Redesigning a minibinder against a peptidase M15A domain protein

The target is a peptidase M15A C-terminal domain-containing protein from Gammaproteobacteria.

Target sequence: MAEESQQALQQFSANILFPLEQKFHKINITYGFTSFELLKYIKKNSPGEISPERDQHAAHELNSRGNRICKRDGAACDIVVAGYENQMQLIAQYIITELPFDRLYFYGKNRPLHVSFGPLHKRYLYVKERDNNGKRNAGKGDKYRYHFGLLKYSPNSNKN

Starting binder sequence: MEVRPGPEIRFRVDERDDPQERISAILYQLLSYPGLRATLERDEDGRLVVRVEGSDDVDVVINADGETVVERR

Predicted structure:
Amino acid sequence: MAEESQQALQQFSANILFPLEQKFHKINITYGFTSFELLKYIKKNSPGEISPERDQHAAHELNSRGNRICKRDGAACDIVVAGYENQMQLIAQYIITELPFDRLYFYGKNRPLHVSFGPLHKRYLYVKERDNNGKRNAGKGDKYRYHFGLLKYSPNSNKN
Amino acid sequence: MEVRPGPEIRFRVDERDDPQERISAILYQLLSYPGLRATLERDEDGRLVVRVEGSDDVDVVINADGETVVERR
């Protein structure tokens, strides 16, 4: 196991997971750290929608040639909070307002979210939800102030 | 200390580390095994628990004495 990956996950846990557990009490980790060996297993046995090499799930891991799998430092998990399985926007809002995240990918109120911690602390927010026809609509935003406010406080942000 | 929640799963903790550091190391090691899922929670006594689901269903717990133990479900 790469020591850098362990240290990054420790920092992620201290800054993201344990604060979430302290606030919300039961954190289901649906997808987490991805070693090179786990990535090979997933690609062989379930090549579908998972692409951990694009993200901080394998940030410090090295492939068989000794090269980094992901170019961004840090660590990430995909999570669901028990009791909020259909209200995950509240979890995203809490992370955005209270925690030092690097990236947050929000896929809808009834889906796991992806959150990372890393030295760049970009606070990058990616929102991709399905519409009424089942199509995914992507809202991309490092425009934290506008999109963050809508996700954070609902459409009615205290000014009616 | 070496913790073994099942016959094919092995992980190590340093008992000198604080409880959160130990839990983080456990999560790192457990999530390296394909097919395992983990839940971070507290039990009725307020102890930090990693519930592991997969080949064996076990809980990894920081007990009242501050020790890392494995409990079978």

Every structure and every effect on binding described here is a computed prediction, not a measurement.

1. Does changing the binder's leucine 40 to phenylalanine hurt binding? No, predicted binding is essentially unchanged. Leu40, on the binder's first strand, rests against target Leu17, Phe18 and Glu21, and its backbone hydrogen-bonds to that of target Ile27. Phenylalanine is also hydrophobic, which may be why it is tolerated, but the variant cannot be placed reliably on the target, so its contacts are unknown. The starting design remains the parent sequence, the best so far and the base for the next step.

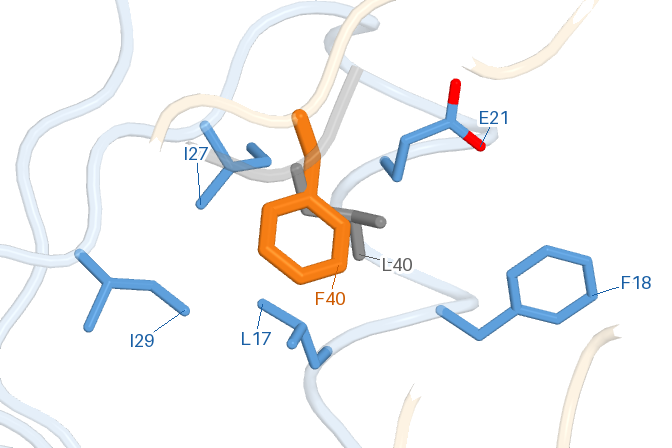
Binder leucine 40 to phenylalanine, with the old side chain in gray, the new one in orange, and target Leu17, Phe18, Glu21, Ile27 and Ile29 in blue. Each close-up shows one of several predicted models, with close polar atoms joined by dashes; the description keeps to bonds found in a majority of the models.

2. Is proline 34 to leucine affinity-enhancing, affinity-reducing or affinity-neutral? It is predicted to reduce affinity, and proline stays. Pro34 sits in a binder loop and touches target Leu38 and Tyr41, whereas the leucine variant has no dependable bound position. Proline's ring restricts the backbone, so it may hold this loop in a shape that another hydrophobic residue cannot maintain.

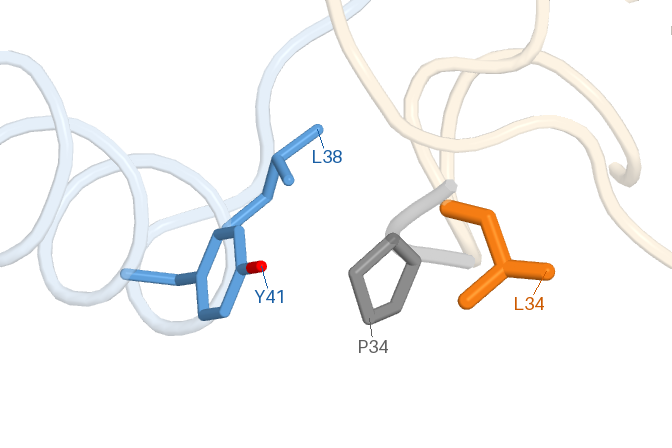
Binder proline 34 to leucine, beside target Leu38 and Tyr41.

3. How would binding shift if the binder took on tyrosine 28 to leucine? It is not expected to shift, and the parent sequence stands. Tyr28, on the binder's first helix, contacts target Met1, Ser5, Gln6, Leu9 and Phe33 and hydrogen-bonds to the backbone of target Ala2. Leucine retains only Gln6, Leu9 and Phe33, which suggests that covering this largely hydrophobic patch matters more than the hydrogen bond.

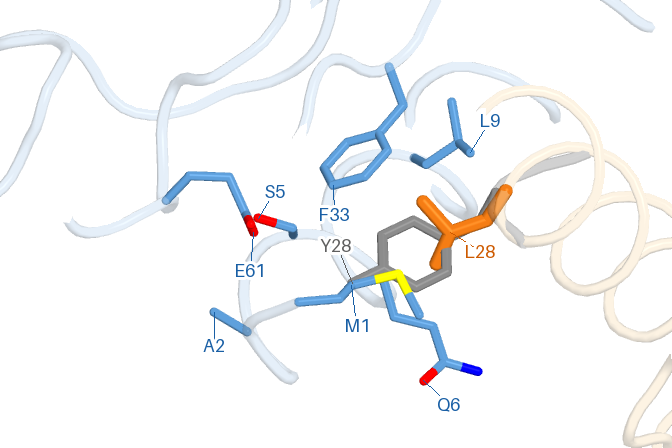
Binder tyrosine 28 to leucine, with target residues including Met1, Ala2, Ser5, Gln6, Leu9 and Phe33.

4. Does serine 24 to alanine weaken binding? No, computed binding stays about the same, and the change is not kept. From the first helix, binder Ser24 touches target Gln10 and hydrogen-bonds to target Ser13. Alanine keeps the first contact but has no hydroxyl for the second. That bond may be worth little, as often happens when water could satisfy the same groups.

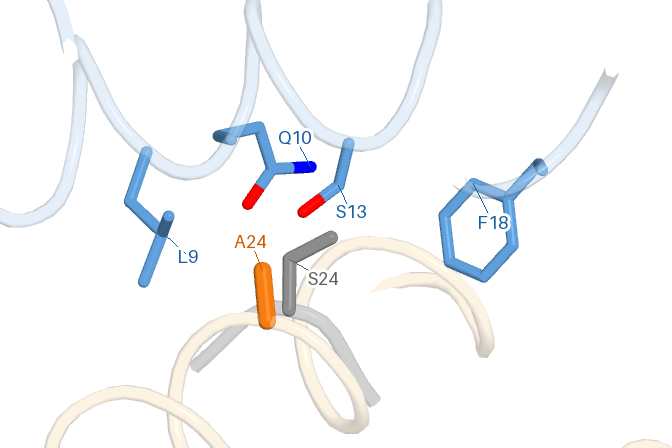
Binder serine 24 to alanine, near target Leu9, Gln10, Ser13 and Phe18.

5. Does changing the binder's glutamate 21 to lysine enhance affinity, reduce it or leave it alone? It enhances predicted affinity, and Lys21 enters the parent sequence. Both side chains lie against target Gln10 from the first helix, while elsewhere binder Tyr28 loses touch with target Met1. These contacts do not explain the gain, though swapping a negative charge for a positive one might improve longer-range electrostatics.

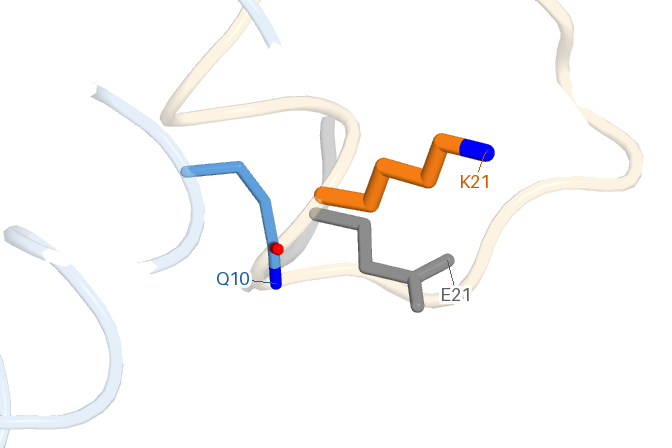
Binder glutamate 21 to lysine, next to target Gln10.

6. With Lys21 in place, how would binding respond to tyrosine 28 to leucine? Again the prediction hardly moves, so tyrosine stays. Leucine gives up target Ser5, keeps Gln6, Leu9 and Phe33, and picks up target Met1; the binder's own Met1 also meets target Ile42. As in step 3, either an aromatic or an aliphatic side chain seems able to cover this patch.

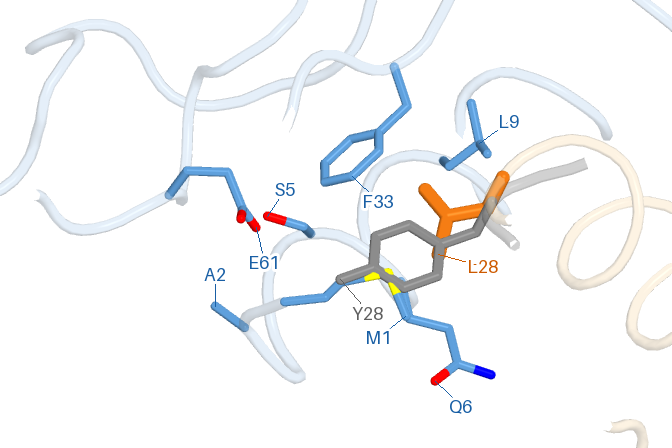
Binder tyrosine 28 to leucine, among target residues including Met1, Ser5, Gln6, Leu9 and Phe33.

7. Does glutamate 2 to tyrosine harm binding? No, modelled binding is much as before, and the parent sequence is retained. Position 2 lies in a loop at the binder's amino terminus, where neither side chain makes a lasting contact with the target, a likely reason for the indifference. Binder Tyr28 regains its hydrogen bond to the backbone of target Ala2, with no evident benefit.

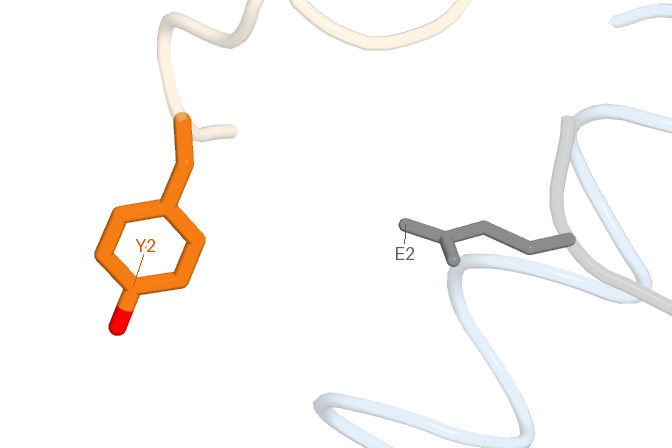
Binder glutamate 2 to tyrosine, with the old binder laid onto the new pose and no target residue near enough to draw.

8. Taken together, are serine 24 to alanine and aspartate 45 to arginine affinity-enhancing, affinity-reducing or neutral? They are predicted to enhance affinity greatly, and both are carried forward. Binder Ala24 loses serine's hydrogen bond to target Ser13 but now touches target Phe18 as well as Gln10. Binder position 45, in a loop, has no persistent target contact before or after. Elsewhere, binder Leu48 reaches target Glu21, and binder Thr39 stops packing against target Asn28. A methyl group may suit the Phe18 ring, and the charge reversal may act at a distance. Neither change can take the credit: alanine alone is neutral in the earlier sequence of step 4, and arginine is not tested alone.

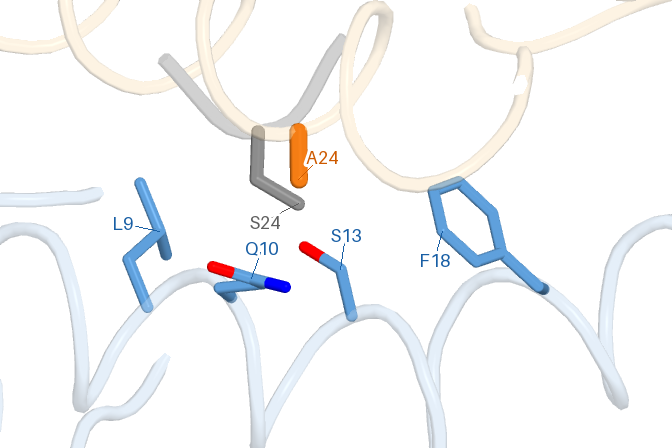
Binder serine 24 to alanine, with target Leu9, Gln10, Ser13 and Phe18.

9. Which way would binding move, if at all, with leucine 31 to phenylalanine? It is expected to strengthen, and Phe31 joins the parent sequence. On the first helix, binder Leu31 contacts only target Ile29, whereas phenylalanine spreads across target Ile29, Gly32 and Phe33. The larger ring probably buries more nonpolar surface, helped by the room that glycine's lack of a side chain leaves.

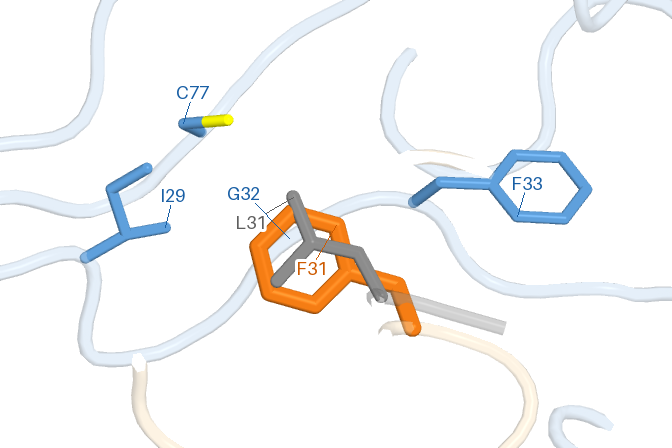
Binder leucine 31 to phenylalanine, with target Ile29, Gly32, Phe33 and Cys77.

10. Does pairing leucine 27 to glutamine with leucine 40 to alanine hurt binding? Yes, predicted binding suffers badly, and both are discarded. In the parent sequence, Leu27 on the first helix leans on target Ile29, while Leu40 covers target Leu17, Phe18 and Glu21. The variant's position on the target is uncertain. Making one leucine polar and trimming the other plausibly strips away hydrophobic contact, but this step cannot divide the blame.

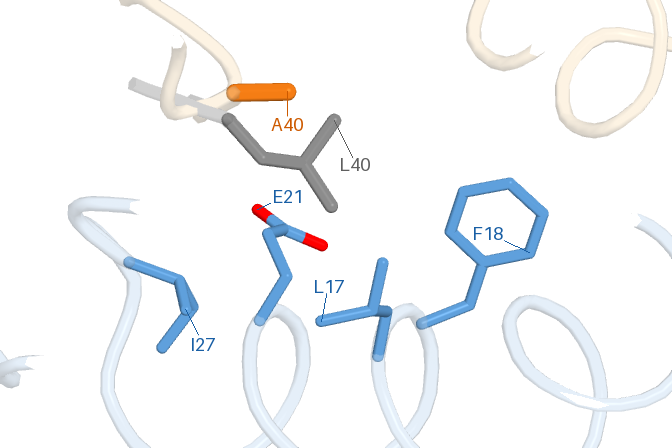
Binder leucine 40 to alanine, with the variant laid onto the earlier design's pose beside target Leu17, Phe18, Glu21 and Ile27.

11. Would you class glutamate 41 to tyrosine as raising, lowering or preserving affinity? It lowers computed affinity and is dropped. Binder Glu41, on the first strand, only grazes target Glu21, His25 and Lys26. Tyrosine settles against Lys26, and binder Thr39 gains packing with target Lys26 and Asn28. However, binder Tyr28 loses its hydrogen bond to target Ala2, and binder Arg37 and Leu48 part from target Thr30 and Glu21, respectively. Perhaps the new packing cannot repay those losses, or replace an attraction between glutamate and the positive Lys26.

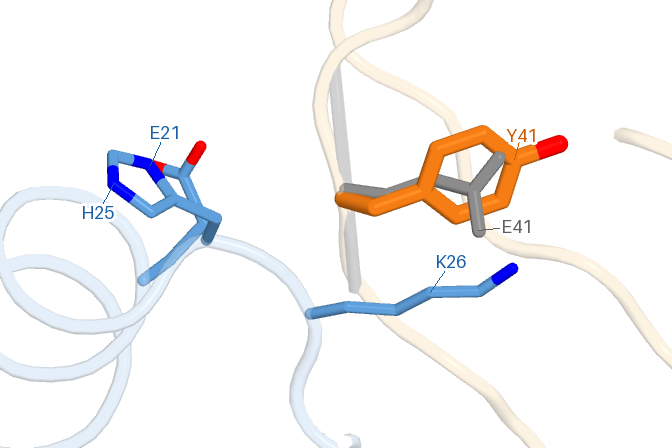
Binder glutamate 41 to tyrosine, near target Glu21, His25 and Lys26.

12. How would binding shift with glutamate 41 to aspartate? It is predicted to weaken sharply, so glutamate stays. Aspartate keeps the negative charge on a side chain one carbon shorter and makes firmer contact with target Lys26. Binder Thr39 gains packing with target Asn28, while binder Arg37 loses target Thr30. The contacts do not account for so large a drop, but charge alone is evidently not enough. Glutamate's reach may matter, as may aspartate's poorer fit to strand geometry.

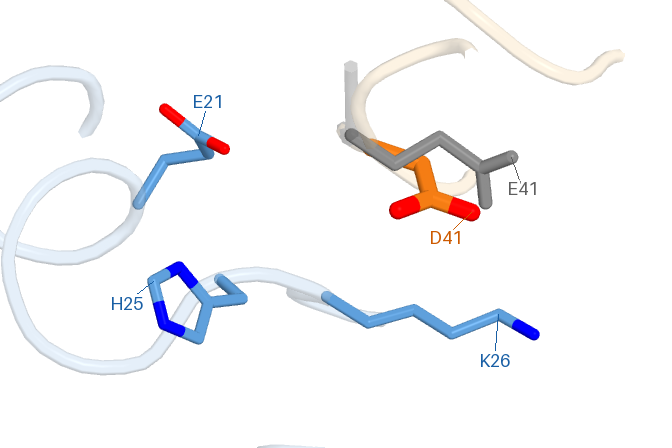
Binder glutamate 41 to aspartate, beside target Glu21, His25 and Lys26.

13. Does leucine 40 to serine impair binding? Yes, modelled binding is far weaker, and leucine is retained. Where binder Leu40 nestles against target Leu17, Phe18 and Glu21, the serine variant yields no trustworthy arrangement to inspect. A small polar side chain probably leaves that patch uncovered. Unlike step 10, this step shows that a change at position 40 alone can cause a large predicted loss.

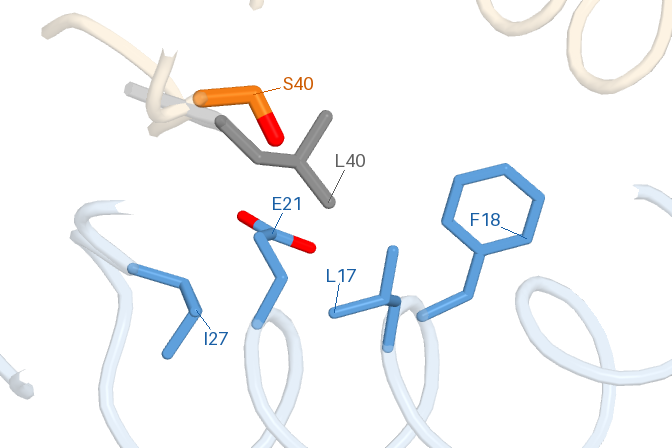
Binder leucine 40 to serine, with the variant superimposed on the earlier design's pose near target Leu17, Phe18, Glu21 and Ile27.

14. Is glutamine 20 to lysine favorable, unfavorable or neutral for affinity? The prediction is unfavorable, and the parent sequence holds. Either side chain reaches target Phe18 from the binder's first helix. Binder Thr39 gains target Lys26, but binder Tyr28, Arg37 and Leu48 lose the same contacts as in step 11. A neutral amide may sit more comfortably than a charge at the edge of this hydrophobic patch. Compare step 5, where lysine helps just one position away: the effect of a positive charge depends on where it goes.

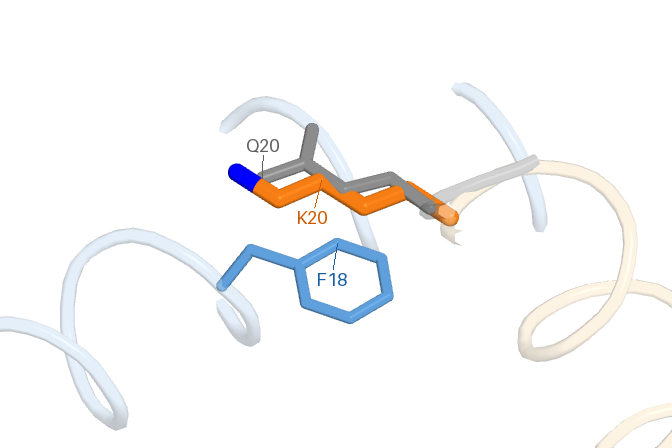
Binder glutamine 20 to lysine, next to target Phe18.

15. What would happen to binding if the binder took on glutamate 41 to glutamine? It is expected to weaken, and the change is set aside. Glutamine rests on target Lys26, which glutamate merely brushes, and binder Thr39 gains packing with target Lys26 and Asn28, while binder Leu48 loses target Glu21. Glutamine has glutamate's length without its charge. Read alongside steps 11 and 12, this suggests that the position needs both.

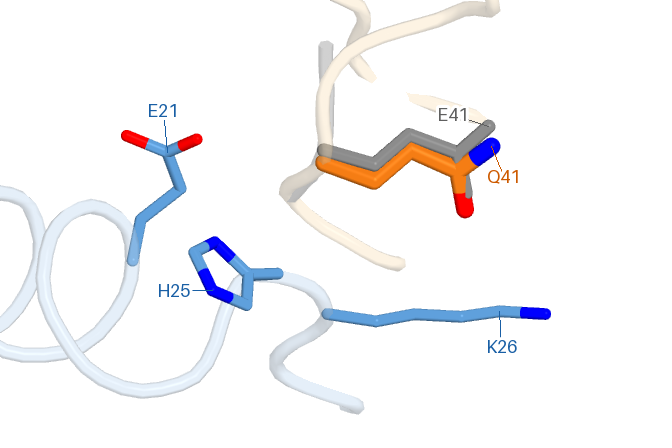
Binder glutamate 41 to glutamine, with target Glu21, His25 and Lys26.

16. Does leucine 40 to lysine hurt binding? Yes, predicted binding falls steeply, and the parent sequence is unchanged. Lysine could in principle pair with target Glu21, one of leucine's partners, but no reliable complex emerges. The likely difficulty is burying a charge against the other two, target Leu17 and Phe18. Of the replacements tried here, only the large, hydrophobic phenylalanine is tolerated, and that in the starting design.

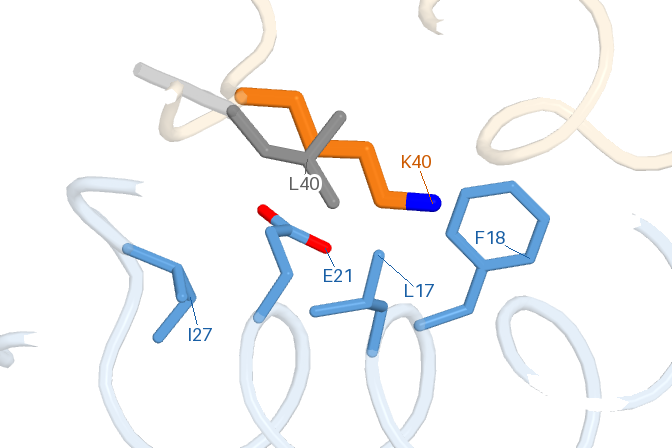
Binder leucine 40 to lysine, with the variant overlaid on the earlier design's pose beside target Leu17, Phe18, Glu21 and Ile27.

The best design overall comes from step 9 and carries glutamate 21 to lysine, serine 24 to alanine, leucine 31 to phenylalanine and aspartate 45 to arginine. It is predicted to bind far better than the starting design, and its interface is modelled with confidence.

Final binder sequence: MEVRPGPEIRFRVDERDDPQKRIAAILYQLFSYPGLRATLERDERGRLVVRVEGSDDVDVVINADGETVVERR

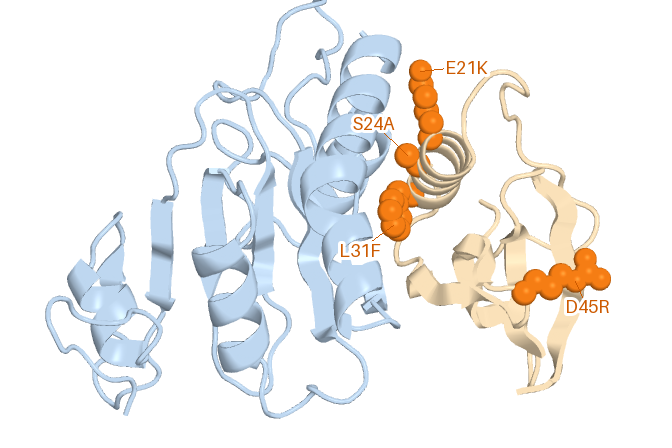
The whole final complex, with the target in pale blue, the binder in pale orange and the side chains that differ from the start as orange spheres.

The predictions favor a binder that pairs a strand with the target's strand and lays a helix over the neighboring hydrophobic surface. Binder Ala38 and Leu40 make backbone hydrogen bonds to target Ile29 and Ile27, binder Thr39 hydrogen-bonds to target Asn28, and binder Arg42 forms a salt bridge with target Glu21. Binder position 40 calls for a large hydrophobic side chain against target Leu17 and Phe18, and position 41 prefers glutamate despite its light contact.

On the binder's helix, the predictions favor phenylalanine at 31, tyrosine or leucine at 28, lysine over glutamate at 21 and glutamine over lysine at 20. Binder Ala24 and Arg45 are supported as a pair, and Leu27 is sensible to keep against target Ile29, though it is never changed alone. The predictions argue against small or charged residues at binder position 40, shortening or neutralizing Glu41, and trading the loop's Pro34 for leucine.